Tuning a minibinder against uroporphyrinogen III synthase

The target was uroporphyrinogen III synthase HEM4 from Terriglobia, an enzyme of heme biosynthesis, though this sequence may cover only one domain. Its site spanned several helices and loops, mixing arginines and lysines with hydrophobic patches and a tryptophan.

Target sequence: MSFADLRVLSLESRRAREMETLILREGGIPFVAPSVKERAVDDDSAAIHFVEQLEAGEFEMLICMTSVGLTLLRDTVTKQMPSERLSAALRRVTIVSRGPKPVGVLKALEVPIHLVIPEPNTWKEIVEAVASRHERRIAVQEYGRPNLEMNQALERLGCRVTPVALYRWELPDDVRPLREAAARLAAREFDVVLFTSSIQLDHLLQIARTLGLEQEVCRAMRHDVVVASIGAVMTSALIAHGRPPDVIPKHPKMWSLVKAASDEAAAVLAAKRANERRP

Starting binder, 92 residues: RRRRRRRFLRRLERKKDNGEIPEEIFNLAVDELEEQEDEIDDFEEFSDLSDEEYRKQLKEMEKSLYEFFNEFDEYLGDDGGDYDDDFDDDFD

Computed backbone of the complex, before any changes:
Amino acid sequence: MSFADLRVLSLESRRAREMETLILREGGIPFVAPSVKERAVDDDSAAIHFVEQLEAGEFEMLICMTSVGLTLLRDTVTKQMPSERLSAALRRVTIVSRGPKPVGVLKALEVPIHLVIPEPNTWKEIVEAVASRHERRIAVQEYGRPNLEMNQALERLGCRVTPVALYRWELPDDVRPLREAAARLAAREFDVVLFTSSIQLDHLLQIARTLGLEQEVCRAMRHDVVVASIGAVMTSALIAHGRPPDVIPKHPKMWSLVKAASDEAAAVLAAKRANERRP
Amino acid sequence: RRRRRRRFLRRLERKKDNGEIPEEIFNLAVDELEEQEDEIDDFEEFSDLSDEEYRKQLKEMEKSLYEFFNEFDEYLGDDGGDYDDDFDDDFD
């Protein structure tokens, strides 16, 4: 199947050009609005303090959520201390990697990994793994925001959870494309929206709110626009916002997402418009 | 698997050189392949897991790489006579 000139919105940031190319290849009219930038936290003292906490035995376990955060930890602390000090501190605790990506940074630091969380690598699998263990004083190297559901679940197990926030997800420096995306979505000028990460939804709705368009964007996505989700984490975020996706690819890859959307969009649009109920 | 990797890359490179796929799509596939292979290599050299946990996780990572080959070939419309997926699954 083809998009057949359907208008396709993507909020992809890091691979915006590749996303545009994928949409064009499937016969769609792309609009790619970068929606996120990663910013290192501007407080070197927090990273140094974390190393001191590790050395003091304040933690039994470190959960590593991302390679980006570990790289920032290393780069920040090694400006003021030998990397061997960081590595020695990390060796004092049980190291849990959310998936294979943090492993490379830990290998470079010569820090053994005690557990790698199995697929689908969500917070639920992390909680299950911790439940079978005895460690209760846990540091979490966070991705660009806290995972409050995970933290609460760990606390219900009797864990004391301490966040280690080394970077944040922020709006991009140039929000004009994202503002245009929100306005055009509210005006029903898109047929399909592709989500590749949960922060894209949050930032889209944040911008829509500043424009007074949040309700219209939500209505468009509920009734008039095909919503495609790249995978399980994104799907969970959409469901939590009351907007379950219409399309999910077999594999959580950009090309699979675009292909699944192009194959299903016409049928999904027809079904949504035929089943229209307006509150 | 190195032979599957080599065959996959040669096919992809030919398609790029012939103009059958844009360079952006070729680069996306190469980046994904290199990322998955780096993750496997890092895991193999540095895991402190039990032998059973190590082998299980390694098998999962290798299966994901194999699924990437098959999925990307299918995306490109390159499935058919050159693909023997059932035989490779016997190695899991």

All structures and effects on binding described here were computed, and none was measured in a laboratory. A script chose the changes, making each variant from the running best.

The first variant changed binder Glu39 to Ser and Glu71 to Arg, and was predicted to bind far worse. On the target, Glu39 had rested against Pro100 and Lys101, while Glu71, in the binder's third helix, had hydrogen bonded to Trp255 and Ser256. The variant had no reliable placement. Arginine cannot accept hydrogen bonds as glutamate does, which may have mattered.

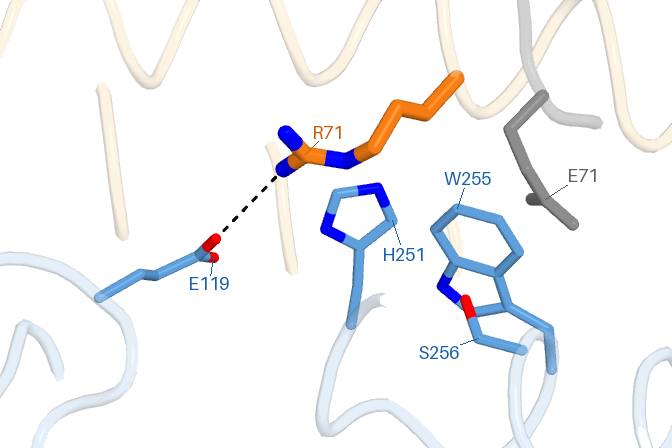
Binder Glu71 to Arg near target His251, Trp255 and Ser256, with the old side chain gray, the new one orange and target residues blue. Only one of the repeated predictions is pictured each time, with dashes for its possible hydrogen bonds; only those that persist from model to model count as bonds in the text.

With Leu28 to Arg and Glu67 to Ser, the design was expected to be a far weaker binder. Leu28, in the second helix, had nestled against the target's Arg15, Glu18 and Trp255, whereas Glu67 had only grazed target His251. No dependable complex emerged, perhaps because a charged side chain suited that snug spot poorly.

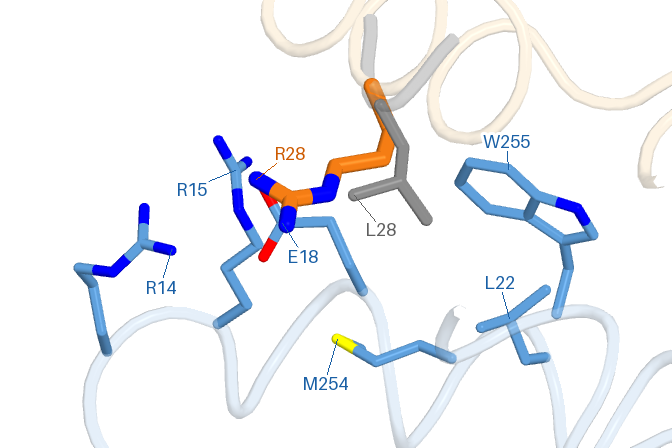
Binder Leu28 to Arg, laid onto the earlier design's pose, near target Arg15, Glu18 and Trp255.

Changing Glu24 to Arg and Asp31 to Asn gave a variant predicted to bind worse. In the second helix, Glu24 had lain against target Glu18 and Thr21, and Asp31 had formed a salt bridge with target Arg15. The new arrangement was uncertain, but removing acids beside target arginines plausibly hurt.

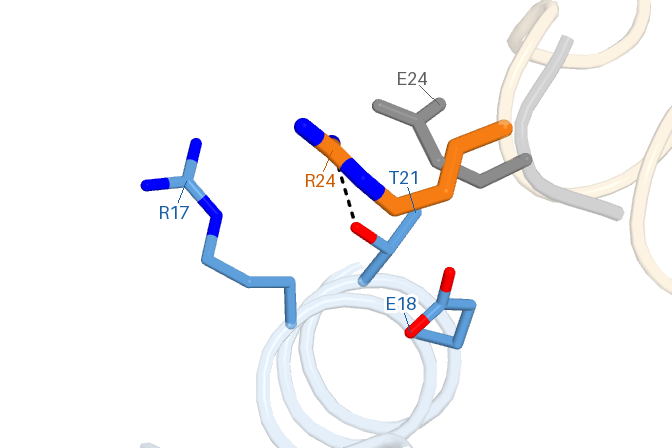
Binder Glu24 to Arg near target Arg17, Glu18 and Thr21.

Pro22 to His, together with Leu28 to Tyr, was predicted to bind far worse. Pro22 had touched target Thr21 from a loop, and again the variant could not be placed with confidence. Tyrosine may have been too bulky for the leucine's spot beside target Trp255, although the histidine could also have been responsible.

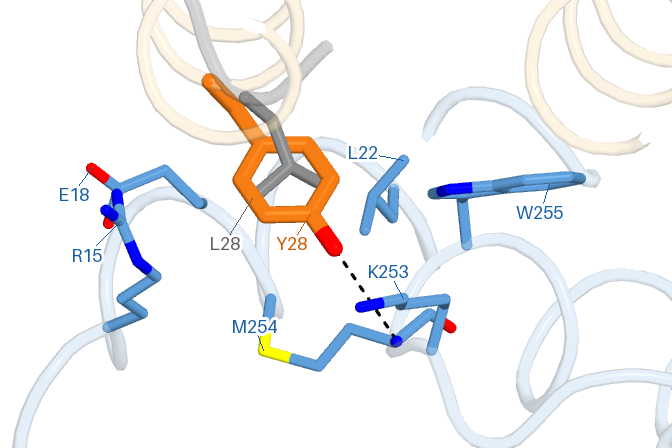
Binder Leu28 to Tyr near target Arg15, Glu18 and Trp255.

Glu24 to Leu and Tyr75 to Arg made an expected weaker binder. Leu24 lay against target Arg17 and Glu18. Tyr75, in the third helix, had covered target Leu22, Trp255 and Lys259. Arg75 formed salt bridges with target Glu26 and Asp263 but sat near the like charge of Lys259. It lost contact with Trp255, as did binder Leu28 and Glu32, which probably outweighed the new bridges.

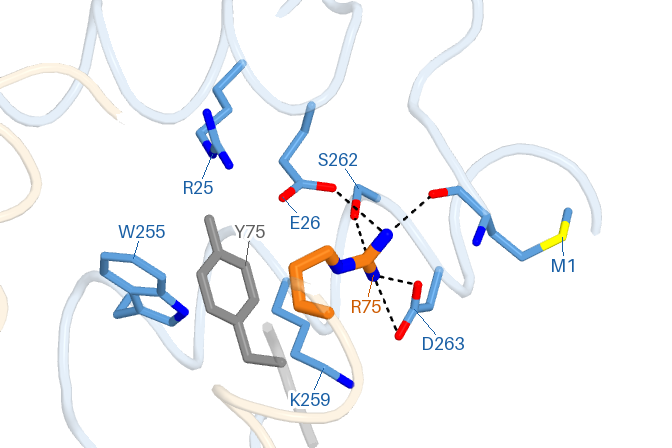
Binder Tyr75 to Arg near target Glu26, Trp255, Lys259 and Asp263.

The variant with Pro22 to Glu and Asp48 to Gly, both in loops, was predicted to bind better and became the running best. Glu22 kept the contact with target Thr21 and added a salt bridge to Arg25. Gly48 only brushed target Pro112, where the aspartate had rested. Either the charge pair or a more flexible loop could have helped.

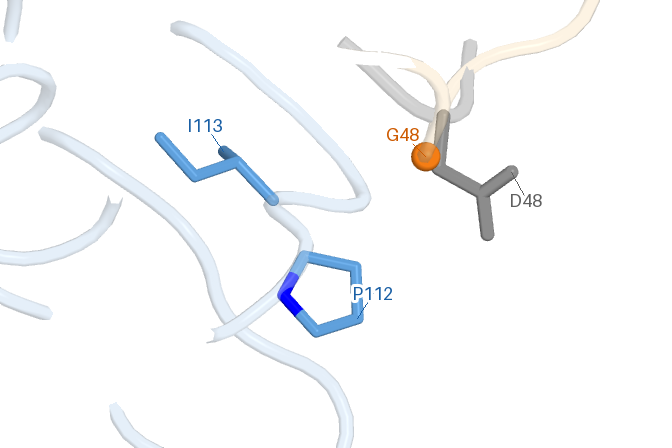
Binder Asp48 to Gly near target Pro112 and Ile113.

Next came Leu28 to Met and Glu32 to Ala, predicted to bind worse. Both new side chains still reached target Trp255, but Met28 lost Arg15, and Ala32 could not keep the salt bridge to Lys253. Losing that charge pair was a plausible cause.

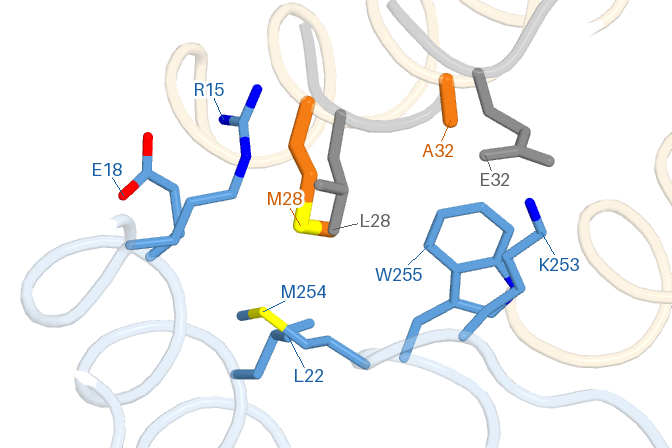
Binder Leu28 to Met and Glu32 to Ala near target Arg15, Lys253 and Trp255.

A weaker binder was expected from Ile21 to Val with Phe72 to Leu. Loop position 21 remained marginal to target Arg25, and Leu72, in the third helix, still met Trp255. However, the binder shifted, and its Glu20 and Ile25 lost their contacts with Arg25. The smaller leucine may have seated it differently on the tryptophan.

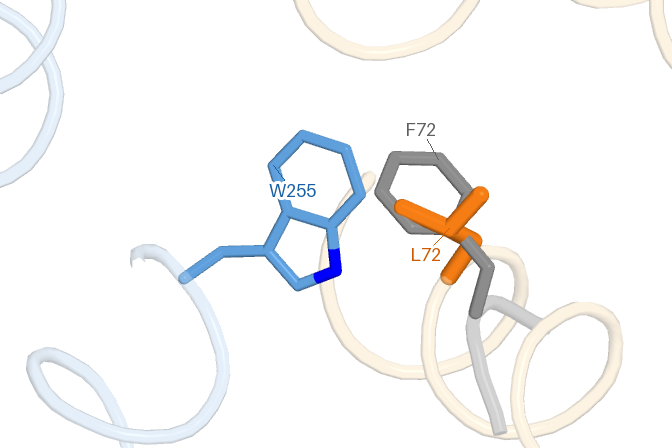
Binder Phe72 to Leu beside target Trp255.

Gln36 to Tyr and Glu39 to Gln, both in the second helix, left predicted binding about the same, so neither was kept. Tyr36 gained a hydrogen bond to target Lys253, with no evident benefit. Gln39 leaned on target Pro100 as glutamate had, suggesting that this contact needed no charge.

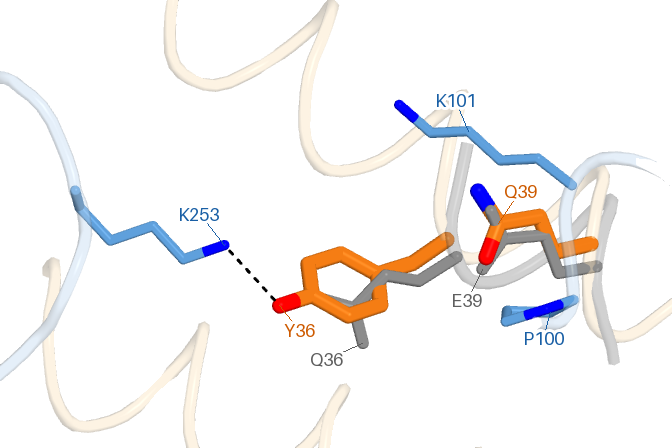
Binder Gln36 to Tyr and Glu39 to Gln near target Pro100, Lys101 and Lys253.

After Asp42 to Glu and Phe43 to Asn, further along that helix, the design was predicted to bind far worse. Glu42 still touched target Gly104 but lost the salt bridge to Lys107. Phe43 had skimmed target Val103 and Val116, whereas Asn43 only grazed Lys107. The longer acid may have fitted poorly, and asparagine offered little to the valines.

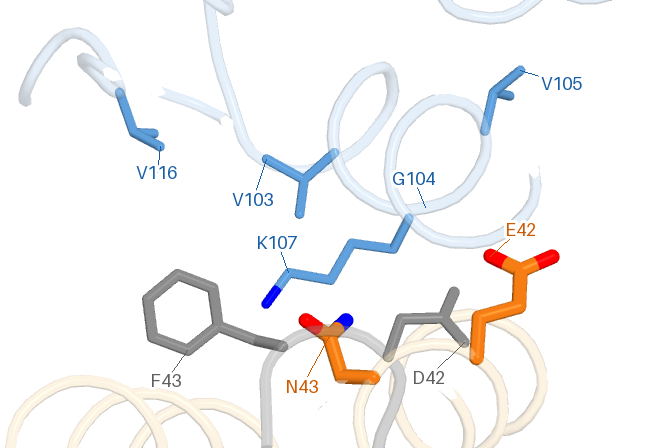
Binder Asp42 to Glu and Phe43 to Asn near target Val103, Gly104, Lys107 and Val116.

Ile21 to Leu with Glu22 back to Pro was expected to bind about as well, and the running best stood. Leu21 stayed at the fringe of target Arg25. Pro22 gave up the salt bridge to that arginine, but binder Tyr75 regained a hydrogen bond to it, perhaps compensating.

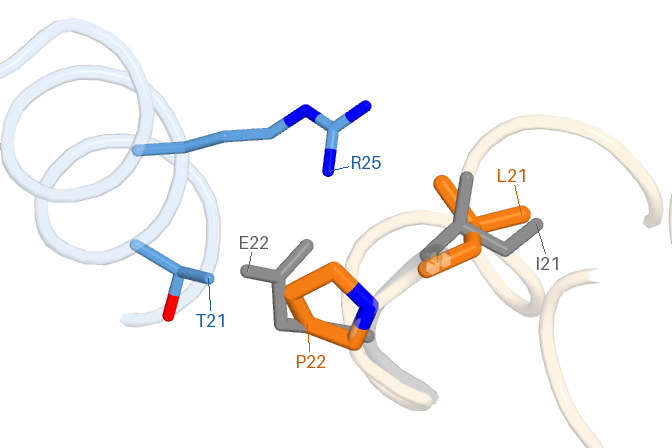
Binder Ile21 to Leu and Glu22 to Pro near target Thr21 and Arg25.

Glu22 to Asp and Asp42 to Glu produced a variant predicted to bind worse. Both changes preserved charge, yet the salt bridges to target Arg25 and Lys107 disappeared. Glu42 had now missed Lys107's charge in two variants, suggesting that side chain length mattered there.

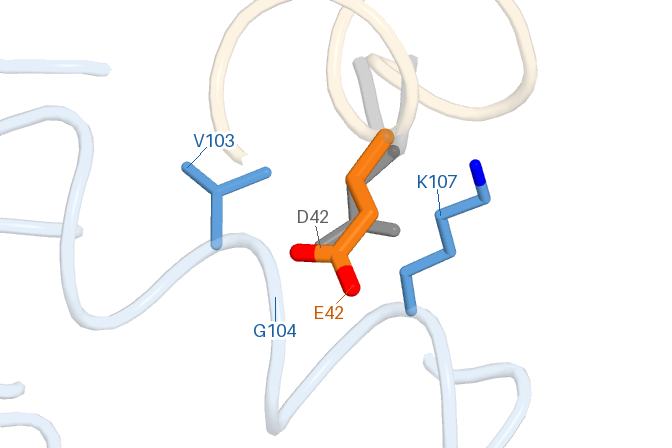
Binder Asp42 to Glu near target Gly104 and Lys107.

Pairing Glu22 to Pro with Gln57 to Arg yielded an expected weaker binder. Pro22 again lacked the bridge to target Arg25. In the third helix, Gln57 had sat against target Val116, which Arg57 scarcely reached. Since Pro22 had been tolerated alongside Leu21, the arginine was the likelier cause.

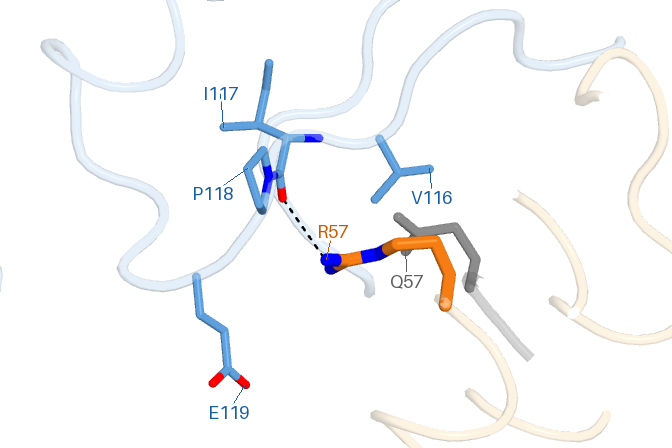
Binder Gln57 to Arg near target Val116, Ile117, Pro118 and Glu119.

Ile21 to Leu plus Glu39 to Gln was predicted to bind better, and both were carried forward. Each had appeared in a neutral variant, and their own contacts, with target Arg25 and Pro100 respectively, hardly changed and did not explain the gain. Elsewhere, binder Phe43 settled onto target Val103, and Leu49 formed a backbone hydrogen bond with target Ile113.

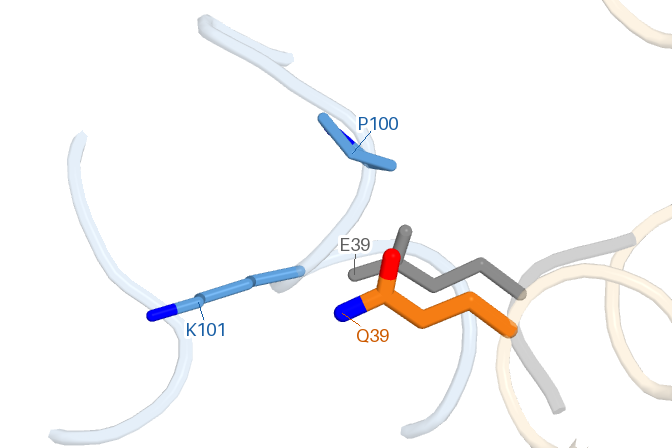
Binder Glu39 to Gln near target Pro100 and Lys101.

With Glu35 to Leu and Glu45 to Ala in the second helix, the design was predicted to bind worse. The glutamates' salt bridges to target Lys101 and Lys107 vanished, and binder Phe43 left target Val103. Removing both acids from beside these lysines may have loosened the helix's hold.

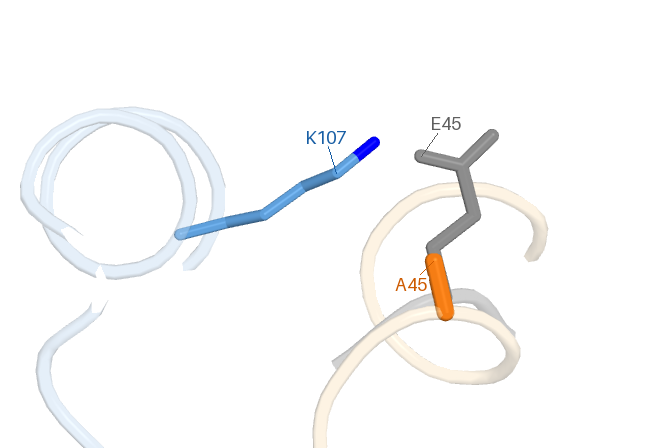
Binder Glu45 to Ala beside target Lys107.

Glu45 to Ala with Phe46 to Gln made little difference to expected binding and was not kept. Ala45 touched target Lys107 without a salt bridge. Loop residue Phe46 had spread across target Lys107, Glu110, Val111 and Pro112, while Gln46 met Ile113 instead. Apparently neither the bridge nor the ring was indispensable.

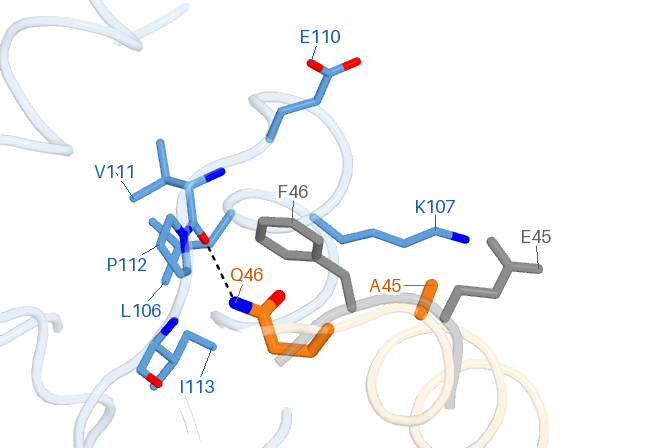
Binder Glu45 to Ala and Phe46 to Gln near target Lys107, Pro112 and Ile113.

Glu35 to Asp and Phe46 to Ala gave an expected stronger binder, which became the running best. Asp35 lost the bridge to target Lys101, and Ala46 made only glancing contacts, but binder Ser47 gained a backbone hydrogen bond with target Ile113. Removing the ring may have let the loop lie closer, although neither change was tested alone.

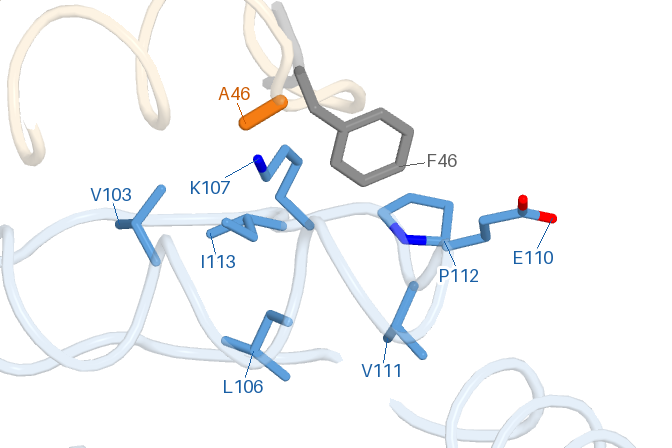
Binder Phe46 to Ala near target Val103, Lys107 and Ile113.

That design was the best overall, carrying Ile21 to Leu, Pro22 to Glu, Glu35 to Asp, Glu39 to Gln, Phe46 to Ala and Asp48 to Gly. It was predicted to bind far better than the start, with a confidently modelled interface.

Final binder: RRRRRRRFLRRLERKKDNGELEEEIFNLAVDELEDQEDQIDDFEEASGLSDEEYRKQLKEMEKSLYEFFNEFDEYLGDDGGDYDDDFDDDFD

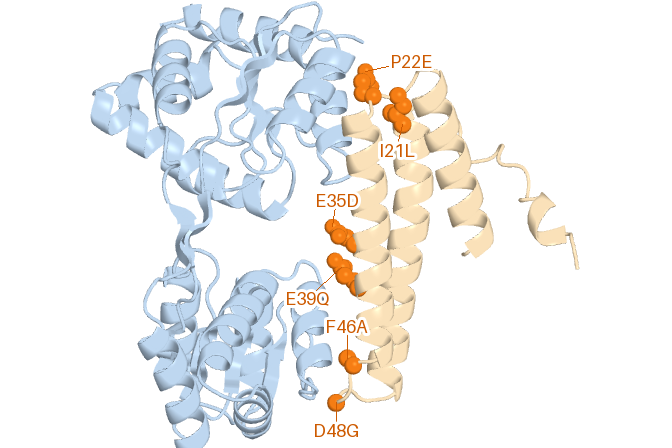
The whole final complex, with the target pale blue, the binder pale orange and side chains that differ from the start as orange spheres.

The predictions favored a binder that surrounded target Trp255 with Leu28, Phe68, Phe72 and Tyr75, with Glu71 hydrogen bonding alongside. Acids faced the target's positive charges: Asp31 at Arg15, Glu32 at Lys253, Asp42 at Lys107 and, less critically, Glu22 at Arg25. Binder Phe43 and Gln57 suited the target's valines, while small residues at 46 and 48 accompanied backbone pairing with target Ile113.

Because changes came in pairs, the cautions were inferences. The predictions argued against replacing Leu28, shrinking Phe72, lengthening Asp42, or placing arginine at binder positions 24, 28, 57, 71 or 75 on this lysine- and arginine-rich surface.